Side-chain choices for a nanobody against a bacterial response regulatory domain

The starting design is a nanobody whose CDR2 and CDR3 loops rest on a largely helical surface of a bacterial response regulatory domain-containing protein. All structures and binding effects described here are computed predictions, not measurements.

Target sequence: MLAAHDNARGKIGMGRKRILCVEDNDSNMRLVSRIVEGEKHEFLGATDGLTALALVRREQPDLILLDINIPGLNGLDLARRLKTDAGLASIPVIATTANVLLGDRERCLEAGCDEYLPKPLDIRELQSILRSYLGHPAKT

Starting nanobody: QLQLVESGGGLVQAGGSMRLSCAASRNIEDIVMGWHRQAPGKQRELVAKIFDDLTSYADSVKGRFTISRDNTKNTVYLQMNSLKVEDTAVYYCAALDVPVNRTYWGQGTQVTVSS

Folding the sequences together gives this model.
Amino acid sequence: MLAAHDNARGKIGMGRKRILCVEDNDSNMRLVSRIVEGEKHEFLGATDGLTALALVRREQPDLILLDINIPGLNGLDLARRLKTDAGLASIPVIATTANVLLGDRERCLEAGCDEYLPKPLDIRELQSILRSYLGHPAKT
Amino acid sequence: QLQLVESGGGLVQAGGSMRLSCAASRNIEDIVMGWHRQAPGKQRELVAKIFDDLTSYADSVKGRFTISRDNTKNTVYLQMNSLKVEDTAVYYCAALDVPVNRTYWGQGTQVTVSS
Repeated sequence: MLAAHDNARGKIGMGRKRILCVEDNDSNMRLVSRIVEGEKHEFLGATDGLTALALVRREQPDLILLDINIPGLNGLDLARRLKTDAGLASIPVIATTANVLLGDRERCLEAGCDEYLPKPLDIRELQSILRSYLGHPAKT
Repeated sequence: QLQLVESGGGLVQAGGSMRLSCAASRNIEDIVMGWHRQAPGKQRELVAKIFDDLTSYADSVKGRFTISRDNTKNTVYLQMNSLKVEDTAVYYCAALDVPVNRTYWGQGTQVTVSS
């Protein structure tokens, strides 16, 4: 039975959330999609920052996984943009990057990201972060 | 329905500049706007996008082309500098309706760069 998608953010199936993944690599996108759906959440994908921002404003996701190395747009600037917009600032932003140099974590946190995950993405770390921000499925 | 009308195309010498305009039939503030181009015998390719104050460009035009917009006129611009013969194409204005993944297209304007 479908419940109305109304002002209380009531969702079909208690605990189900909407996660936006901003990623230009097809393999990484599919990996994240499988993990998100395995956690019983809805998946949204964007392959560039401008489309991602438009999608955030229209869909109001509950969490954003953001590759800071997306083409054509500095992902850190996107993160800053999200966090300075009062209507979007409360949405958790989890930065991902292939660059393992020490400075990337500090730059992500300075831009306002809530967490940092290095690539290649560890399935257990991603699941742990999703559960930390969005809650656990009722049973495993 | 969203209608897009391009203007500003024509013939230009290599190394020259040209500005394209795209007038939209309604407010574009919350719409991802862009320019695409199609050279003879080639597929249509993305040139530039703009949403809010954020922009992105194809590698082949970075540093030479600038996309901008004026929300009070519902108009998007493409400033093209240091033009090359390879930039010769029909240029299309595009508007992407993100939730339904639908693109609205203008009719295109020809840009011809002569050597």

Residues are numbered sequentially along each chain, not by an antibody scheme. The binder's Phe51, Leu54 and Val98 cover a hydrophobic patch that includes target Leu50, Leu53, Ala54, Leu55 and Leu73. Around it, salt bridges join binder Lys49 to target Asp48, and binder Asp52, Asp53 and Asp97 to the target's arginines. Each mutant is compared with the parent, the best design so far.

1. Problem: Binder Ile50, in CDR2, only grazes target Leu50. What does I50R do? Solution: The edit is predicted to be neutral, and the parent stays. Arginine makes the same marginal contact, suggesting that this side chain contributes little to the interface.

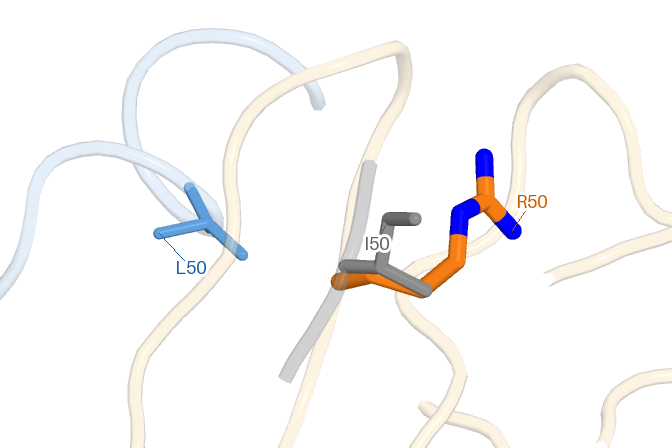
I50R beside target Leu50, with the old side chain gray, the new one orange and target residues blue. Throughout, dashed lines are the polar contacts of just the one model drawn; the text follows the consensus of the predictions, so the two can differ.

2. Problem: Binder Val32, in CDR1, lightly touches target Leu50 and Ala54. How does V32W fare? Solution: A large loss is predicted, and the mutant cannot be placed reliably on the target. Tryptophan probably needs more room than this position offers, and Val32 stays.

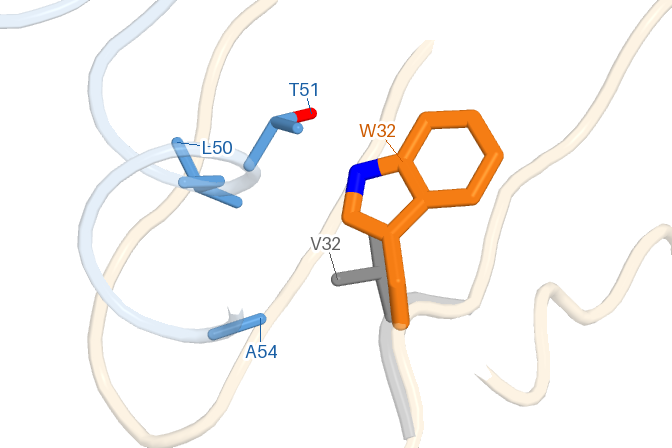
V32W laid onto the parent's pose, with target Leu50, Thr51 and Ala54.

3. Problem: Binder Phe51, in CDR2, lies against Leu50, Leu53, Ala54 and Arg57 on a target helix. What follows from F51N? Solution: It is predicted to be severely damaging and is dropped. No dependable pose emerges, plausibly because a small polar amide cannot replace the ring's broad hydrophobic contact.

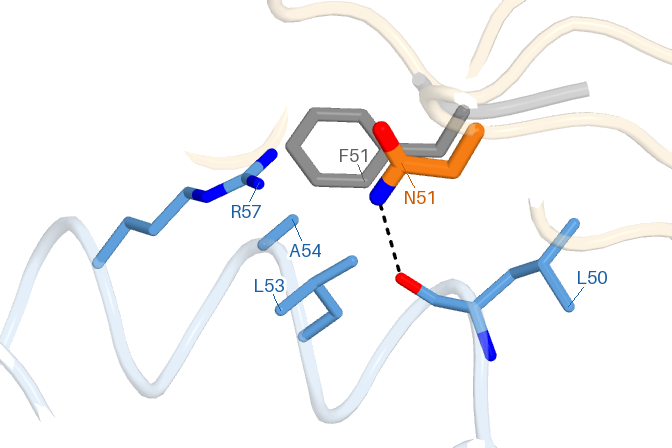
F51N with target Leu50, Leu53, Ala54 and Arg57.

4. Problem: Binder Leu54, in CDR2, rests on target Leu50 and Leu73. What is the effect of L54I? Solution: It is predicted to be tolerated without benefit, so leucine stays. Isoleucine keeps both contacts and reaches target Arg81, while binder Pro99 picks up target Glu59. Either hydrophobic isomer seems to serve.

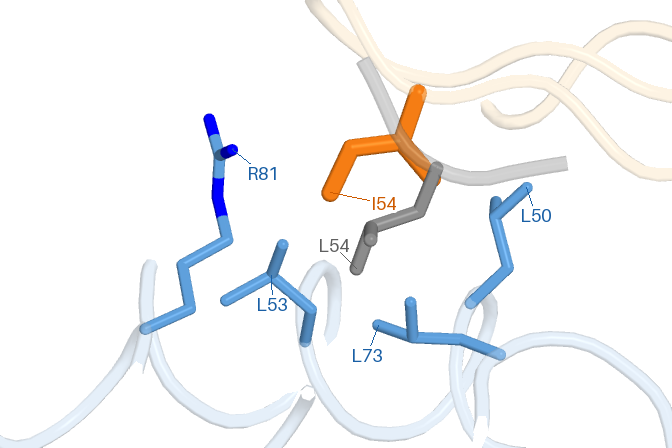
L54I with target Leu50, Leu53, Leu73 and Arg81.

5. Problem: Binder Ser56, in CDR2, brushes target Leu50 and the target loop residue Gly72. What does S56D bring? Solution: The edit is predicted to improve binding, and this mutant becomes the parent. Asp56 only skims Gly72, so the contacts do not explain the gain. Added negative charge may suit this arginine-rich site.

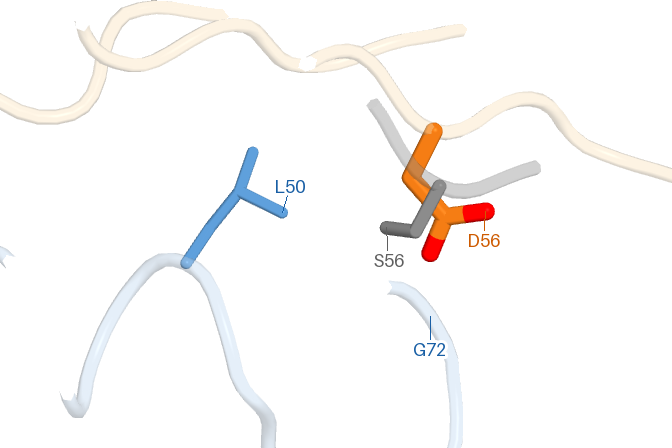
S56D with target Leu50 and Gly72.

6. Problem: The binder's Phe51 ring spans target Leu50, Leu53, Ala54 and Arg57. What happens with F51S? Solution: Binding is predicted to be greatly impaired, and the parent stands. The mutant has no convincing placement. Serine, like asparagine, is probably too small and polar to cover the patch.

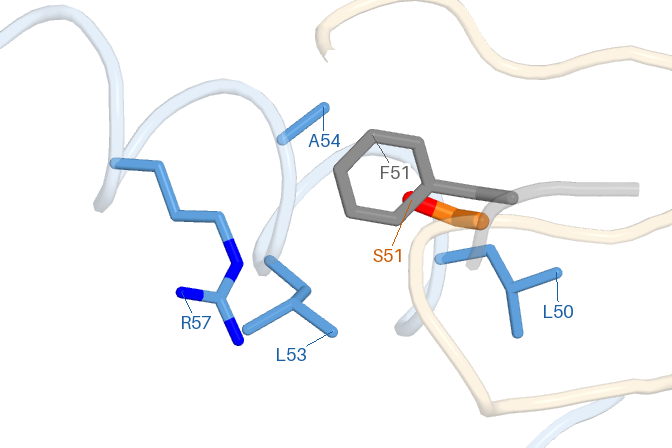
F51S with target Leu50, Leu53, Ala54 and Arg57.

7. Problem: In the parent, binder Leu54 contacts target Leu50, Leu73 and Arg81. How does L54K compare? Solution: It gives a large predicted loss, with no trustworthy pose, and is set aside. Unlike isoleucine, lysine would bring a positive charge beside two leucines and an arginine, a likely mismatch.

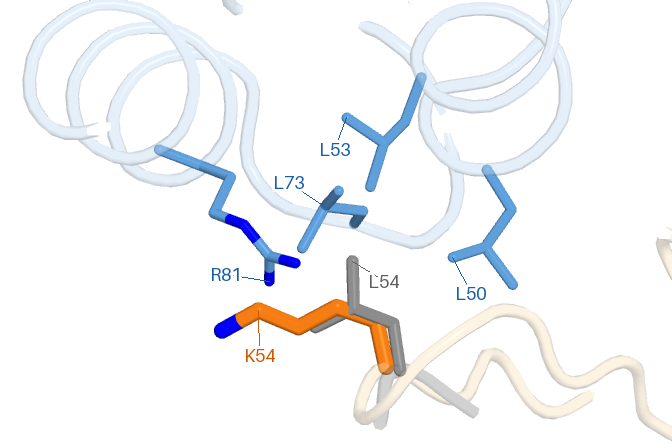
L54K with target Leu50, Leu53, Leu73 and Arg81.

8. Problem: Binder Pro99, in CDR3, sits against target Arg58 and Glu59. What does P99G do? Solution: It is predicted to be beneficial and is carried forward alongside S56D. Glycine hardly reaches those residues, but binder Val32 and Lys49 now lie against target Leu50. Removing proline's backbone constraint may let the nanobody settle more snugly.

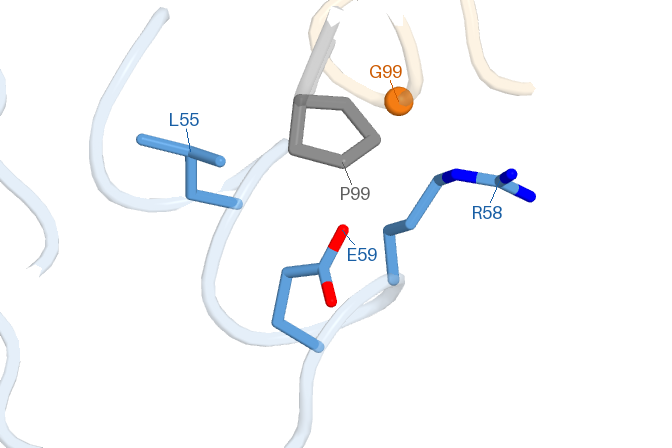
P99G with target Leu55, Arg58 and Glu59.

9. Problem: Binder Phe51 still covers target Leu50, Leu53, Ala54 and Arg57. What comes of F51W? Solution: The edit is predicted to be deleterious and is not kept. Tryptophan touches the same residues, and binder Asp97 gains a salt bridge to target Arg58. However, binder Asp52 loses its bridge to target Arg81, and binder Leu96 loses its packing against target Thr51. The larger ring may shift the surrounding interface.

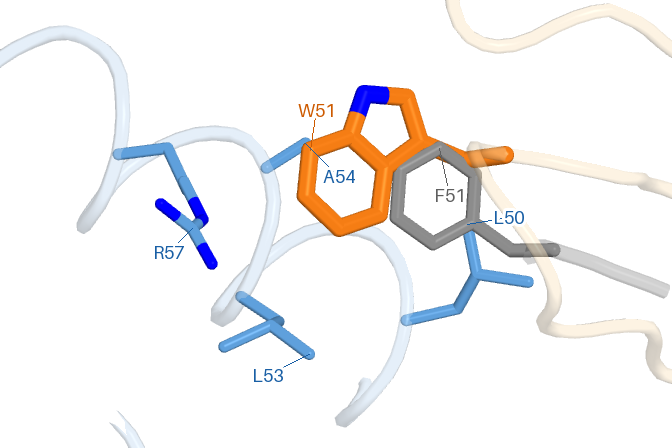
F51W with target Leu50, Leu53, Ala54 and Arg57.

10. Problem: Binder Val32 now leans on target Leu50. What is the result of V32Y? Solution: It is predicted to be highly damaging, so valine remains. As with tryptophan, the binding arrangement is uncertain, which suggests that a bulky aromatic group does not fit here.

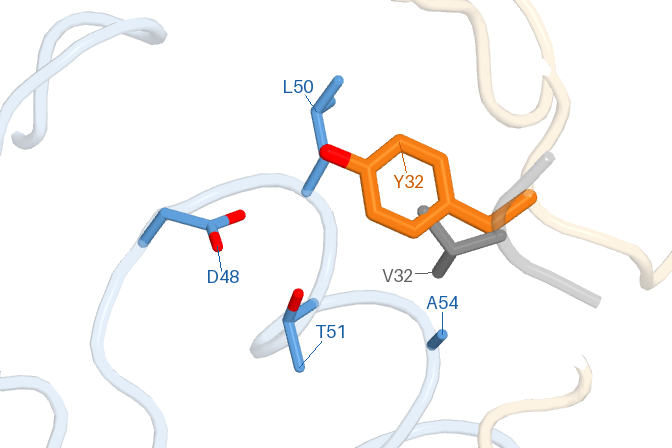
V32Y with target Asp48, Leu50, Thr51 and Ala54.

11. Problem: Binder Val98, in CDR3, nestles against target Ala54 and Leu55. How does V98W fare? Solution: A steep predicted loss leaves the parent in place. The mutant lacks a reliable pose, perhaps because the indole ring holds CDR3 away from the helix.

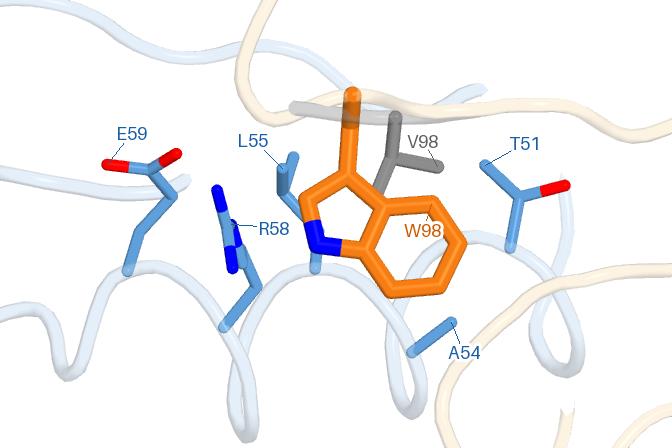
V98W with target Thr51, Ala54, Leu55, Arg58 and Glu59.

12. Problem: Binder Phe51 meets target Leu50, Leu53, Ala54 and Arg57. What does F51A do? Solution: It is predicted to impair binding sharply and is discarded. Alanine retains only Leu50. Elsewhere, binder Asp30 forms a salt bridge with target Arg58, and binder Asp52 and Leu54 reach target Leu53 and Leu78, respectively. These additions apparently cannot make up for the missing ring.

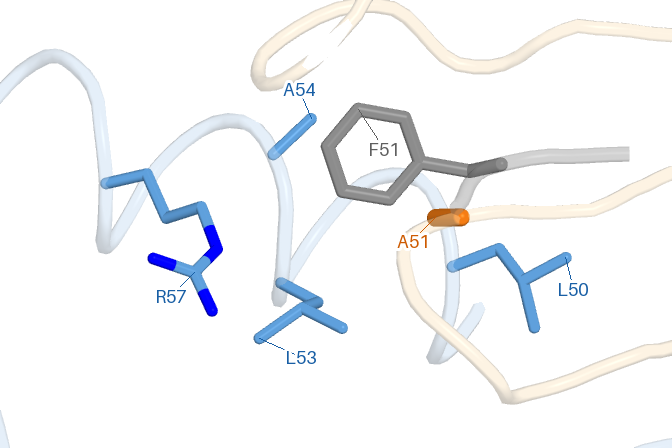
F51A with target Leu50, Leu53, Ala54 and Arg57.

13. Problem: Binder Ile50 makes only glancing contact with target Leu50. What follows from I50E? Solution: The predicted effect is neutral, and isoleucine stays. Glutamate is just as peripheral. Target Arg81 loses its salt bridge with binder Asp53 but gains a backbone hydrogen bond with binder Asp52, changes that may offset each other.

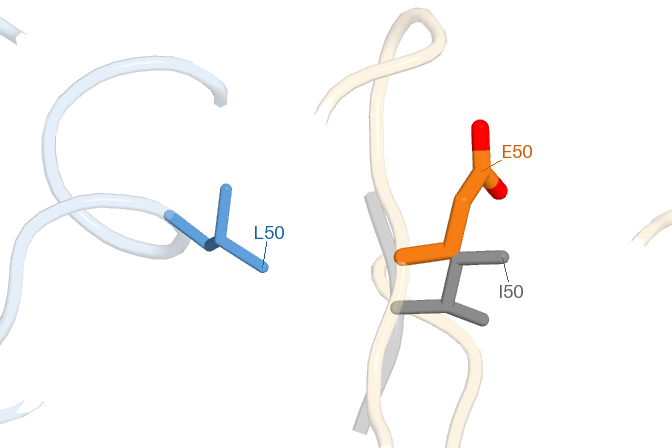
I50E with target Leu50.

14. Problem: Binder Val98 adjoins target Ala54 and Leu55. What happens with V98Y? Solution: The edit is predicted to be strongly deleterious, and valine is retained. Tyrosine touches the same residues, so the contacts alone give no explanation. Taken with V98W, the result suggests that aromatic bulk fits poorly here.

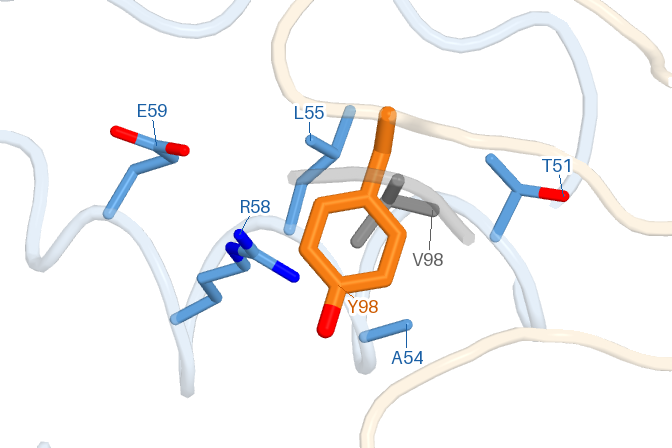
V98Y with target Thr51, Ala54, Leu55, Arg58 and Glu59.

15. Problem: Binder Asp52, in CDR2, lies against target Arg57 and forms salt bridges with it and with target Arg81. How does D52E compare? Solution: It is predicted to be advantageous, and the mutant becomes the parent. Glu52 keeps both bridges without the packing against Arg57. Its extra methylene may let the carboxylate reach both arginines more comfortably.

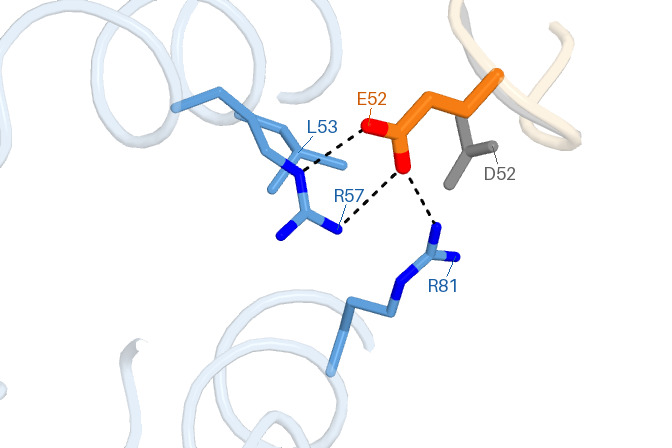
D52E with target Leu53, Arg57 and Arg81.

16. Problem: Binder Phe51 remains on target Leu50, Leu53, Ala54 and Arg57. What is the effect of F51I? Solution: A loss is predicted, so phenylalanine stays. Isoleucine holds only Leu50 and Ala54. It is hydrophobic, but seems to lack the ring's reach.

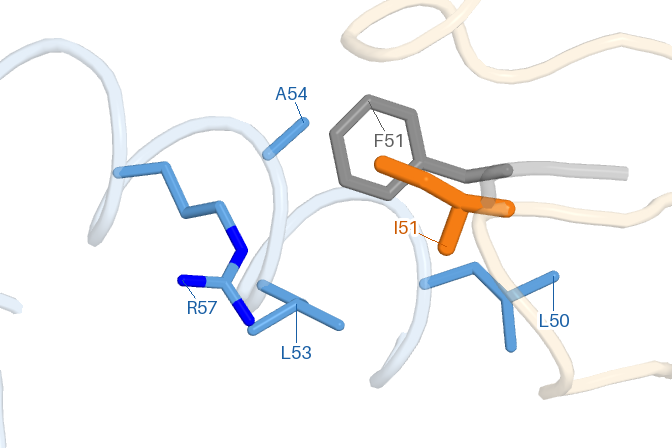
F51I with target Leu50, Leu53, Ala54 and Arg57.

17. Problem: Binder Gly99 just brushes target Arg58. What does G99A bring? Solution: It is predicted to be neutral, and glycine stays. Alanine sits more closely against Arg58 without evident benefit. The earlier predicted gain here therefore probably reflects the removal of proline more than a need for glycine.

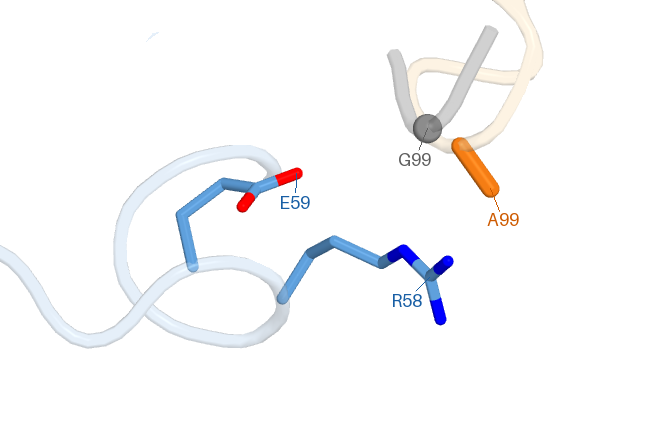
G99A with target Arg58 and Glu59.

The best design carries D52E, S56D and P99G. It shows a large predicted gain over the start, and its interface is modelled with confidence.

Final nanobody: QLQLVESGGGLVQAGGSMRLSCAASRNIEDIVMGWHRQAPGKQRELVAKIFEDLTDYADSVKGRFTISRDNTKNTVYLQMNSLKVEDTAVYYCAALDVGVNRTYWGQGTQVTVSS

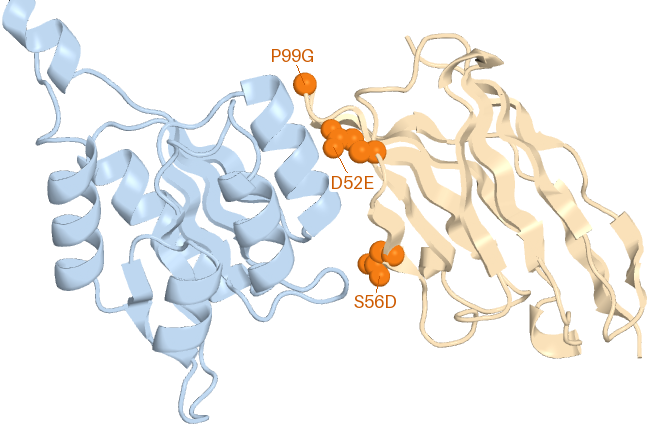
The final complex, with the target pale blue, the binder pale orange and the side chains that differ from the start as orange spheres.

The predictions favor a closely fitted hydrophobic center. Binder Phe51 carries much of it, covering target Leu50, Leu53, Ala54 and Arg57 and outperforming every replacement tried. Compact valines suit binder positions 32 and 98, while either leucine or isoleucine suits binder position 54.

Around that center, they favor complementary charges: binder Lys49 pairs with target Asp48, binder Glu52 with target Arg57 and Arg81, and binder Asp53 with target Arg81. Aspartate is preferred to serine at binder position 56, glycine or alanine suits 99, and 50 accepts either charge. The binder edits to avoid, on these predictions, are shrinking or enlarging Phe51, putting large aromatics at 32 or 98, placing lysine at 54, and returning proline to 99.